# Computational notebook: a nanobody against a DUF3850 domain-containing protein

Target, a DUF3850 domain-containing protein from Eubacteriales: MKLHELKILPKFYEKVTSGEKRFEIRKDDRHFKVGDLIRLSEFDNDYTGRDCLFEIIYKLDGGNYGLEKGYCILSIKPYRTDTYLGLTR

Starting nanobody, numbered sequentially along the chain: QVQLQESGGGLVQAGGSLRLSCAASGYTVSNLPNGWYRQAPGKEREFVAAIRKGGNTYYADSVKGRFTISRDNAKNTVYLQMNSLKPEDTAVYYCAALELKDIIRGYWGQGTQVTVSS

Folding the sequences together gives this model.
Amino acid sequence: MKLHELKILPKFYEKVTSGEKRFEIRKDDRHFKVGDLIRLSEFDNDYTGRDCLFEIIYKLDGGNYGLEKGYCILSIKPYRTDTYLGLTR
Amino acid sequence: QVQLQESGGGLVQAGGSLRLSCAASGYTVSNLPNGWYRQAPGKEREFVAAIRKGGNTYYADSVKGRFTISRDNAKNTVYLQMNSLKPEDTAVYYCAALELKDIIRGYWGQGTQVTVSS
């Protein structure tokens, strides 16, 4: 299980935390795998001080359906645990 | 609109002490886990200390016995008492809070510089 640190725009931060947006479109330069975690850190010219954690549950590779090769779509779900992963590792 | 603001950083001689403060707004410090992280130049951000909702505390091995995390509910403030400081403690120190609801949300302050001279 790998943790990927990614930036996200404020409007999309609101959409992923509300549950309206359950995917990420990313260049696959990090070798994303199903079961990995992503930390989405809100960024607008600088970090705003908010982040959130999600788990990758499906990965669609680019090269089909209009998605450029080298990109992927990640299906994500909220990472739910009472462990202290974000603060204490 | 959770906000965290660190203060109390500065320059201190090795063996000295310093107390960092984290003033919180938008939540009550006793209702969420709170913690301190630090980042030295060229290094990844690392865990320092945490205080859980129920008051249990946790420390990185490198600071255990020297650092104490605490909170003052009346002032809605989290503290990090740093004793027996070493040059390797030099870093920007960040206060953090963790919200464990429908998703895990992290809230971070802007950081305060601590520099320990030999």
């Amino acid at each position: 299980m790998k943790l990927h640190e990614l930036k996200i725009l404020p409007k999309f931060y609101e959409k992923v935390t509300s549950g309206e947006k359950r995917f990420e479109i990313r260049k696959d330069d990090r070798h994303f795998k199903v079961g990995d975690l992503i930390r989405l850190s809100e960024f607008d010219n600088d970090y705003t001080g908010r982040d959130c954690l999600f788990e990758i549950i499906y990965k669609l590779d680019g090269g089909n359906y209009g998605l450029e090769k080298g990109y992927c779509i990640l299906s994500i779900k909220p990472y739910r645990t009472d462990t202290y992963l974000g603060l204490t590792r | 609109q959770v906000q965290l603001q660190e203060s109390g950083g500065g320059l201190v001689q090795a063996g000295g002490s310093l107390r960092l403060s984290c003033a919180a707004s938008g939540y009550t410090v006793s209702n969420l886990p709170n913690g301190w992280y630090r980042q030295a130049p060229g290094k990844e951000r690392e865990f320092v200390a945490a205080i859980r909702k129920g008051g249990n505390t946790y420390y990185a091995d490198s600071v255990k016995g020297r650092f104490t995390i605490s909170r003052d509910n009346a002032k809605n403030t989290v503290y990090l008492q740093m004793n027996s400081l070493k040059p390797e403690d030099t870093a920007v120190y960040y206060c953090a809070a963790l919200e464990l609801k429908d998703i895990i949300r992290g809230y971070w302050g802007q950081g305060t510089q601590v520099t320990v001279s030999s």

Every structure and binding outcome below is computed; none is measured.

## N34F and G106K

The N34F and G106K changes together seem to hurt binding, and the predicted loss is large. N34, in the binder's CDR1, only grazes the target's L87. G106, in CDR3, holds more: its backbone makes two hydrogen bonds to D51 on a target strand, one of them backbone to backbone. With both mutations in place, no reliable pose emerges. A likely reason is that lysine's long side chain crowds a spot where glycine has none, though N34F may share the blame. The starting design stays the best so far.

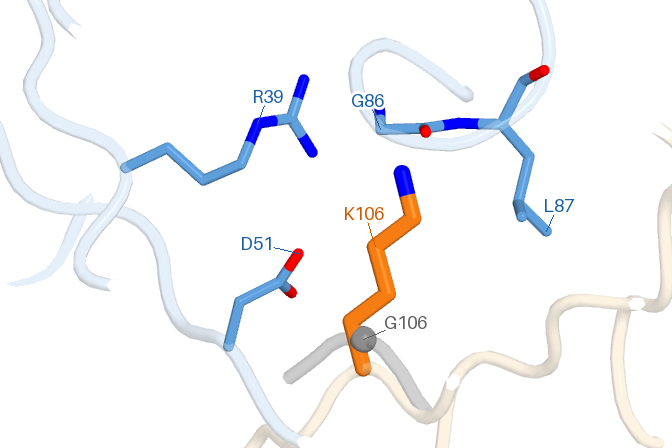
Close-up of G106K laid onto the earlier design's pose, near target residues R39, D51, G86 and L87, with the old side chain gray, the new one orange and the target blue. Throughout, dashed lines are the polar contacts of just the one model drawn; some don't hold up in repeat predictions, and the text doesn't count them.

## D102I and Y107D

CDR3 mutations D102I and Y107D in the binder: this pair is predicted to weaken binding to the target by a wide margin. D102 uses its backbone to hydrogen-bond the target's R80, while Y107 lays its ring against R50. Neither contact can be confirmed in the new design, whose pose is uncertain. Aspartate could in principle attract R50, so opposite charge alone probably doesn't replace the tyrosine. Neither mutation is kept.

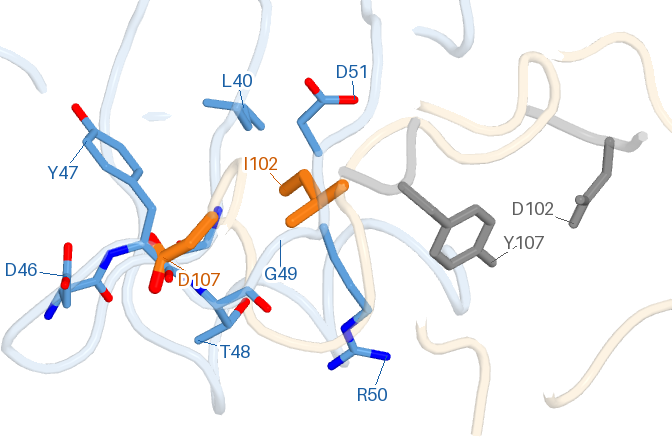
Close-up of D102I and Y107D laid onto the earlier design's pose, with target residues including Y47, G49, R50 and D51.

## L98V and I104S

The paired L98V and I104S change is predicted to hurt binding, plainly but less drastically than the pairs above. Both residues sit in the binder's CDR3. L98 touches the target's L87; I104 pairs backbone to backbone with L53 and rests its side chain on L53 and Y79. The new design has no dependable pose. Serine is small and polar, so it likely makes a poor partner for L53. What L98V contributes can't be separated, and the starting design is still the one to beat.

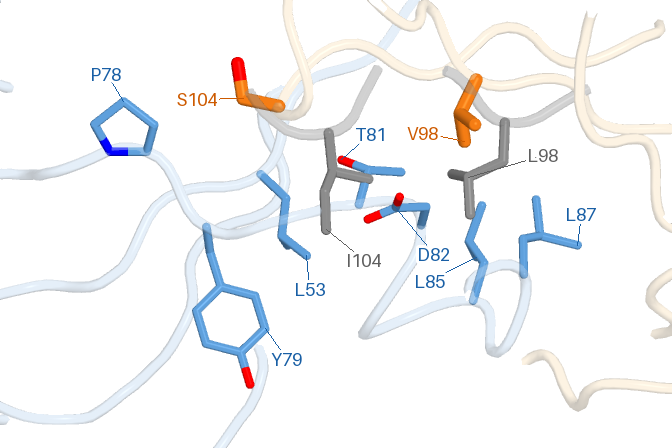
Close-up of L98V and I104S, with target residues including L53, Y79, L85 and L87.

## N34W and Y107E

N34W and Y107E together are predicted to make binding much weaker. In CDR1, tryptophan replaces an asparagine that has only slight contact with the target's L87. In CDR3, glutamate replaces the tyrosine that covers R50. The model can't place this design with confidence. As with aspartate, an acid beside R50 doesn't appear to make up for the lost ring, but the bulky W34 could also be at fault. The best design so far doesn't change.

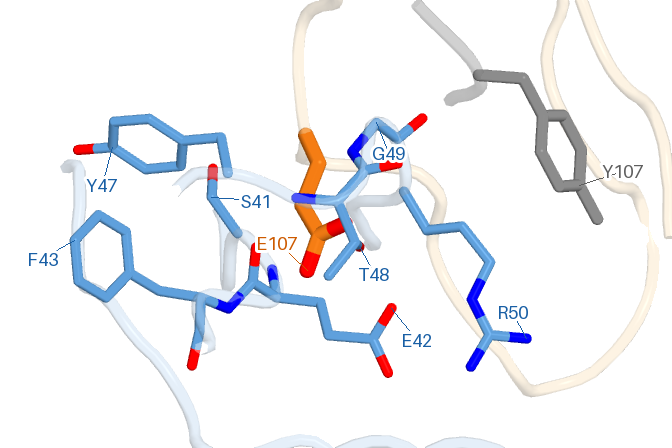
Close-up of Y107E laid onto the earlier design's pose, with target residues including Y47, T48, G49 and R50.

## L98K, D102A and G106K

The variant carrying L98K, D102A and G106K is predicted to be a far weaker binder than the best design so far. All three mutations fall in CDR3. They touch the leucine that meets the target's L87, the aspartate whose backbone reaches R80, and the glycine bonded to D51. The computed pose is unreliable. Lysine at 98 trades an oily side chain for a charged one beside a leucine, which probably doesn't help, and G106K is again in a failing set. None of the three is carried forward.

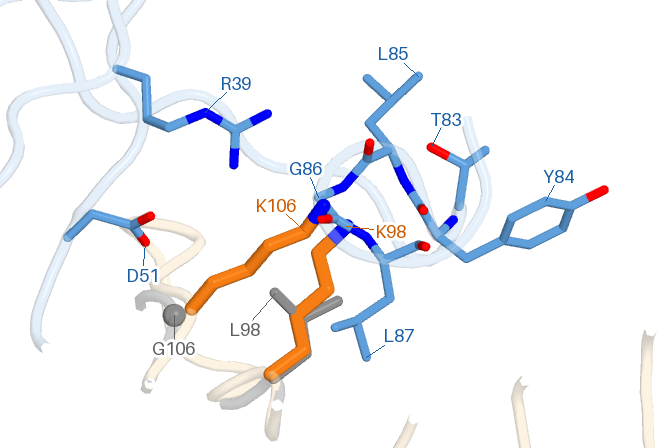
Close-up of L98K and G106K laid onto the earlier design's pose, with target residues including D51, Y84, L85 and L87.

## N34F and Y107F

N34F with Y107F is likely, relative to the best design so far, to be strongly detrimental to predicted binding. Y107F is a gentle swap: the ring that rests on the target's R50 remains and only the hydroxyl goes. N34F puts an aromatic ring in CDR1 near L87. No trustworthy pose results. The contacts don't show which mutation does the damage, so this is only a hint that the tyrosine's hydroxyl matters. Both are dropped.

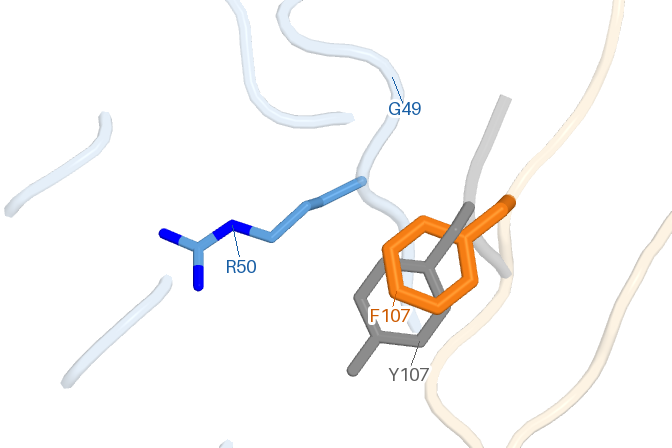
Close-up of Y107F, with target residues G49 and R50.

## I103V and I104V

The I103V and I104V changes seem to help, with a plain predicted gain. These neighbors sit in the binder's CDR3. V103 keeps I103's contacts with the target's T17 and P78 and adds F54. V104 keeps the backbone pairing with L53, but its side chain now rests on R80 rather than on L53 and Y79. Elsewhere, R52 gains a hydrogen bond to the backbone of D82, and Y37 loses its contact with L87. Valine stays oily while being slightly smaller, which may let the loop settle better. Both valines are carried forward.

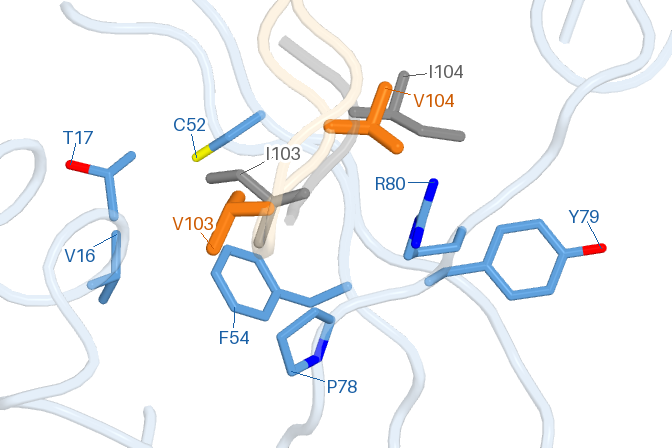
Close-up of I103V and I104V, with target residues including T17, F54, P78 and R80.

## K101D and Y107S

CDR3 mutations K101D and Y107S in the binder: together they are predicted to weaken binding to the target severely. K101 hydrogen-bonds R80 through its backbone, and Y107 covers R50. The modeled pose can't be relied on. Serine has no ring to lay over R50, which is the likelier loss, since K101's contact doesn't depend on its side chain. The double-valine design remains the best so far.

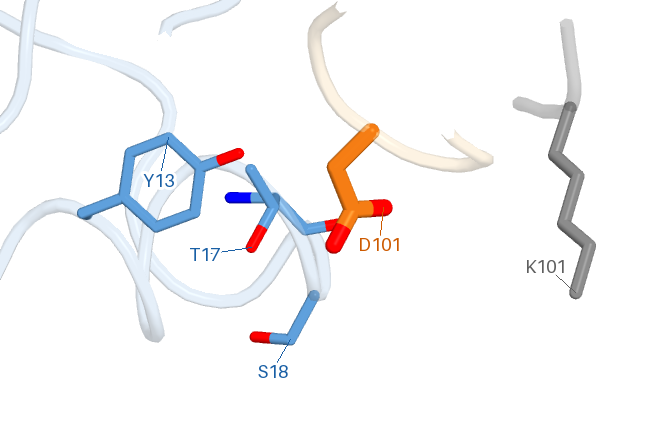
Close-up of K101D laid onto the earlier design's pose, with target residues Y13, T17 and S18.

## R105K, G106R and Y107R

The combined R105K, G106R and Y107R change is predicted to hurt binding badly. These three consecutive CDR3 residues meet the target's T17, D51 and R50 in turn. The new design gives no firm pose. R105K keeps its positive charge, but Y107R sets a second arginine against R50, where like charges should repel, and G106R adds bulk beside D51. The three effects can't be told apart. Nothing is kept.

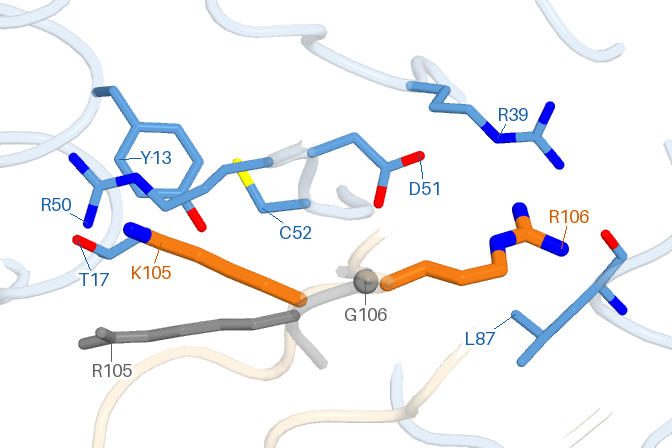
Close-up of R105K and G106R laid onto the earlier design's pose, with target residues including T17, R50 and D51.

## G106P

G106P, on its own, is predicted to make binding much weaker. Here the CDR3 glycine that holds the target's D51 through two backbone hydrogen bonds is tested without any companion mutation. Confidence in the pose disappears. Proline is rigid and its backbone has less capacity for hydrogen bonding, so it probably can't reproduce glycine's role. The best design so far keeps G106.

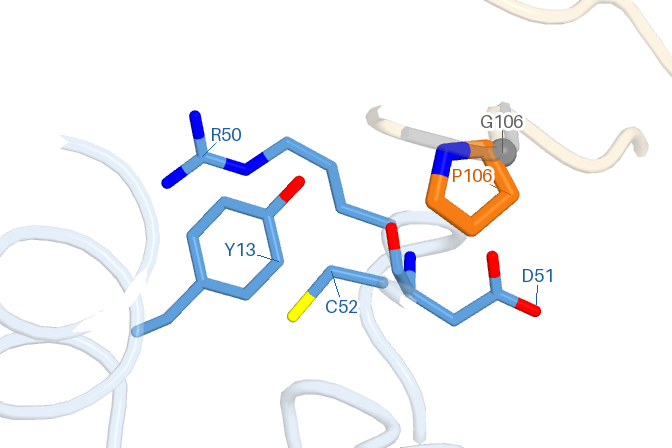
Close-up of G106P laid onto the earlier design's pose, with target residues Y13, R50, D51 and C52.

## Y58F

The Y58F variant of this binder is predicted to be no different from the best design so far. Y58 lies in CDR2 and has no lasting contact with the target, and neither does F58. Losing a hydroxyl that touches nothing should cost little. Y37, in the framework, picks up a hydrogen bond to the backbone of Y84, but with no visible benefit. The mutation isn't carried forward.

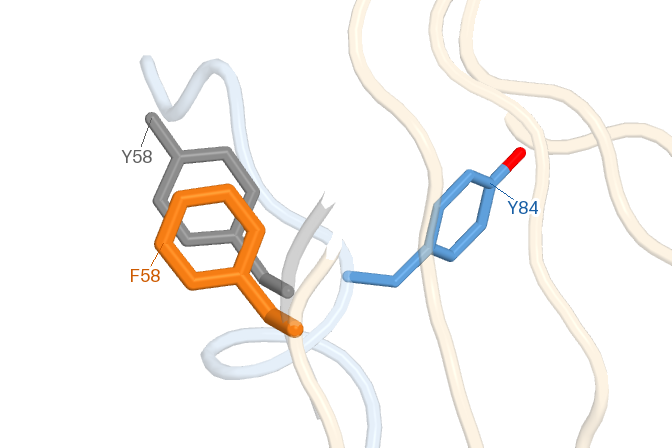
Close-up of Y58F, with target residue Y84.

## L98A

L98A is likely, relative to the best design so far, to be beneficial for binding the target, a plain predicted gain. Since the valine swaps, L98 in CDR3 no longer holds a steady contact. The smaller A98 touches the target's Y84 and L85, and nearby V104 regains contact with L53. Alanine is compact and still nonpolar, so it may simply fit more closely here. As the only mutation, it earns the credit, and it is carried forward.

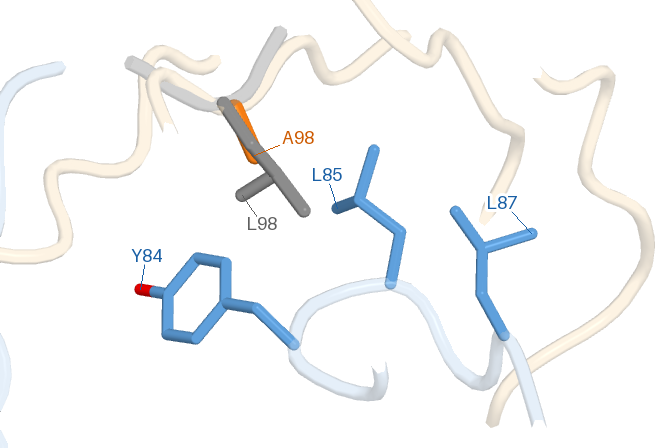
Close-up of L98A, with target residues Y84, L85 and L87.

## V104S and G106R

The V104S and G106R changes together seem to hurt, with a large predicted loss. V104 pairs with the target's L53 through its backbone and rests on L53, R80 and Y84; G106 holds D51. Both are in CDR3, and the variant has no credible pose. Serine gives up oily surface next to L53, while arginine brings bulk where glycine has none. Either could be enough. The design with A98 stays the best so far.

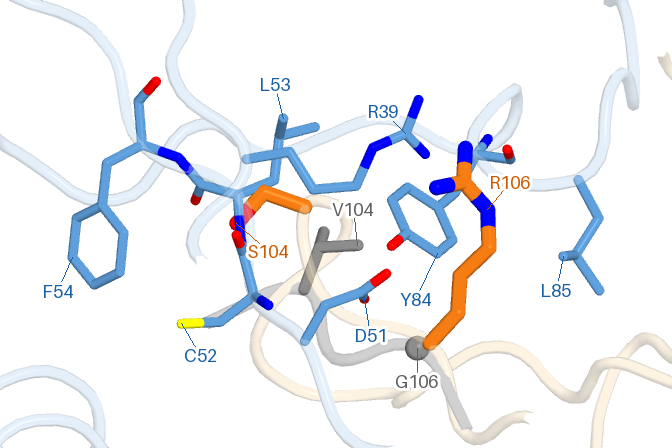
Close-up of V104S and G106R laid onto the earlier design's pose, with target residues including D51, L53, Y84 and L85.

## N34G, Y58L and V103T

CDR1 mutation N34G, CDR2 mutation Y58L and CDR3 mutation V103T in the binder: as a set, they are predicted to weaken binding to the target greatly. This time the contacts can be followed, and the binder shifts. V103 leaves T17, F54 and P78, and T103 only brushes R80 and T81. A98 and V104 both lose Y84. Threonine is close to valine in size but more polar, so it may suit this oily spot less well. The other two mutations could also contribute, and all three are dropped.

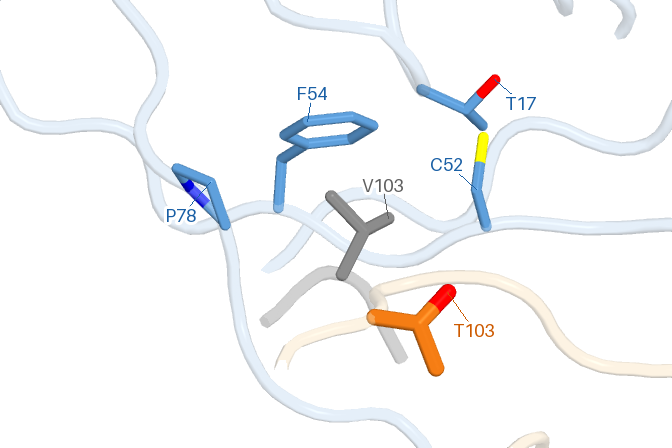
Close-up of V103T, with target residues T17, C52, F54 and P78.

## V104L and Y107P

The joint V104L and Y107P change is predicted to hurt binding heavily. In CDR3, V104 contacts the target's L53, R80 and Y84, and Y107 covers R50. The model finds no convincing pose. Leucine is as oily as valine but larger, so space may be the problem at 104; proline lacks the aromatic ring at 107. The pair doesn't reveal which matters more. The best design so far stands.

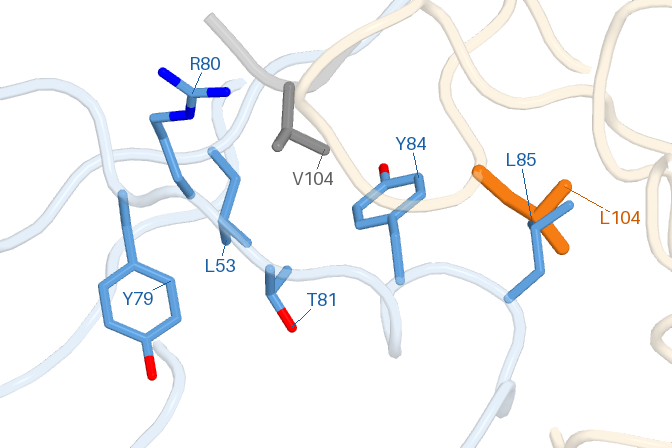
Close-up of V104L laid onto the earlier design's pose, with target residues including L53, R80, Y84 and L85.

## L100Y and Y107S

L100Y and Y107S together are predicted to make binding much weaker. L100, in CDR3, rests on the target's D82, and Y107 sits on R50. The pose is again too uncertain to read. Y107S removes the ring from R50, as it does beside K101D, and that is the more plausible cause. L100Y on its own remains untested. Neither mutation is kept.

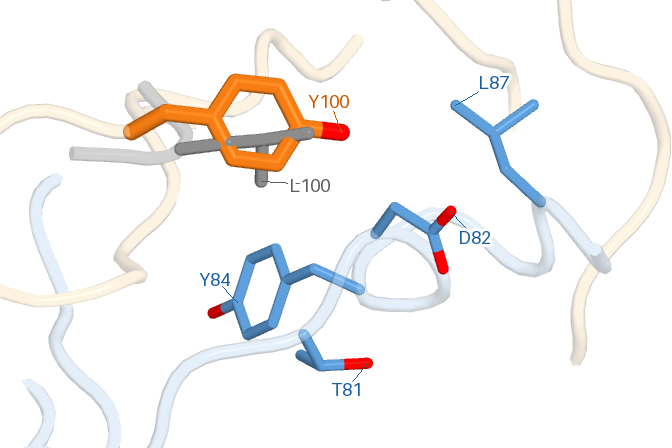
Close-up of L100Y laid onto the earlier design's pose, with target residues T81, D82, Y84 and L87.

## G54D, K101G and D102T

The variant with G54D, K101G and D102T is predicted to be a stronger binder than the best design so far, by a plain margin. G54, in CDR2, has no steady contact before or after. In CDR3, residue 101 grazes the target's R80 either way, while T102 gives up D102's salt bridge with R80 for light touches on P78 and R80. L100 also loses D82. The contacts don't explain the gain, and the three can't be separated. All are carried forward.

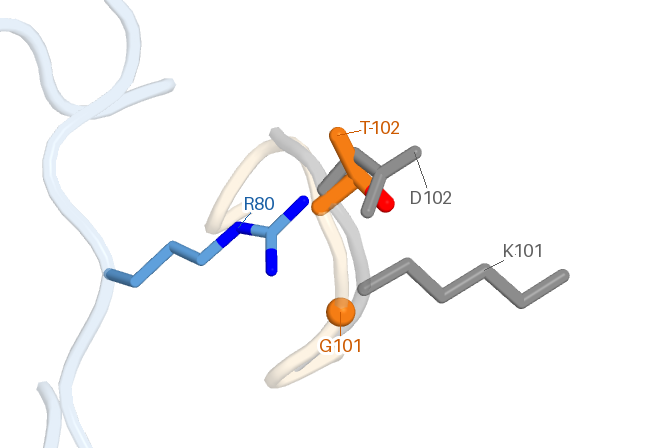
Close-up of K101G and D102T, with target residue R80.

## V104L and R105N

V104L with R105N is likely, relative to the best design so far, to be highly detrimental to predicted binding. V104 contacts the target's L53, T81 and Y84, and its CDR3 neighbor R105 rests on T17. The resulting pose is not dependable. Leucine's extra size is again a possible problem, while asparagine is shorter than arginine and may not reach T17. Both mutations are set aside.

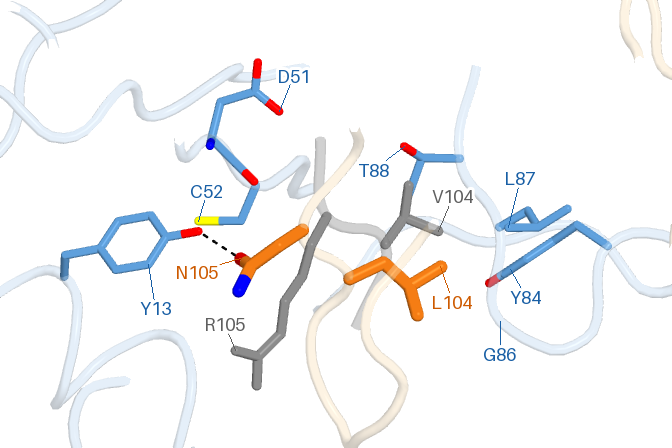
Close-up of V104L and R105N, with target residues including Y13, D51, C52 and Y84.

## L32Y and V103I

The L32Y and V103I changes seem to help, with a plain predicted gain. L32, in CDR1, has no steady contact, and neither does Y32. I103, in CDR3, keeps the target's T17 and P78 but loses F54. The clearest new contacts are elsewhere: the side chain of Y58 now hydrogen-bonds the backbones of G86 and T88. How the mutations bring this about isn't clear from the contacts. Both are carried forward, returning position 103 to its original isoleucine.

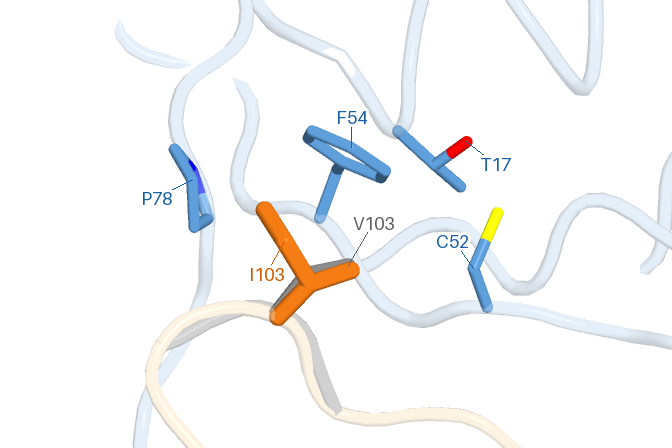
Close-up of V103I, with target residues T17, C52, F54 and P78.

## The overall best design

The last design is the overall best, and its predicted improvement over the start is large. It carries L32Y, G54D, L98A, K101G, D102T and I104V.

Final nanobody: QVQLQESGGGLVQAGGSLRLSCAASGYTVSNYPNGWYRQAPGKEREFVAAIRKDGNTYYADSVKGRFTISRDNAKNTVYLQMNSLKPEDTAVYYCAAAELGTIVRGYWGQGTQVTVSS

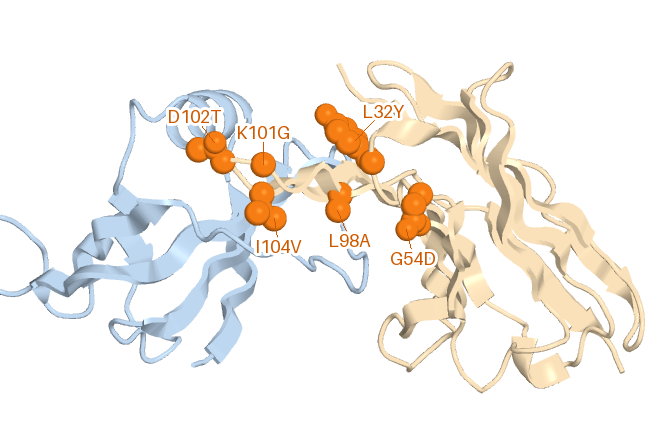
The whole final complex, with the target pale blue, the binder pale orange and the side chains that differ from the start shown as orange spheres.

## What this target wants from a binder

The predictions favor a CDR3 that lies along the target's strand from G49 to L53. Position 106 should stay glycine: proline fails alone, and lysine and arginine fail in every set that includes them. Y107, over R50, is best left as tyrosine. Every replacement tried there fails, though always with a companion mutation.

Position 104 favors valine, a compact oily side chain beside L53. Serine and leucine appear only in losing sets. Position 103, near T17 and P78, accepts valine or isoleucine, while threonine appears in a losing set. At 98, near Y84, alanine is the best supported choice, because it is predicted to strengthen binding on its own.

Around R80, a salt bridge seems dispensable, since glycine at 101 and threonine at 102 arrive together in a winning set. Y58 is worth keeping: phenylalanine is neutral in an earlier design, but the final one uses the tyrosine's side chain to hydrogen-bond the target's backbone. The safest things to avoid are bulk at 106 and changes to Y107. The roles of N34, L100 and R105 remain open, because their mutations are never tested alone.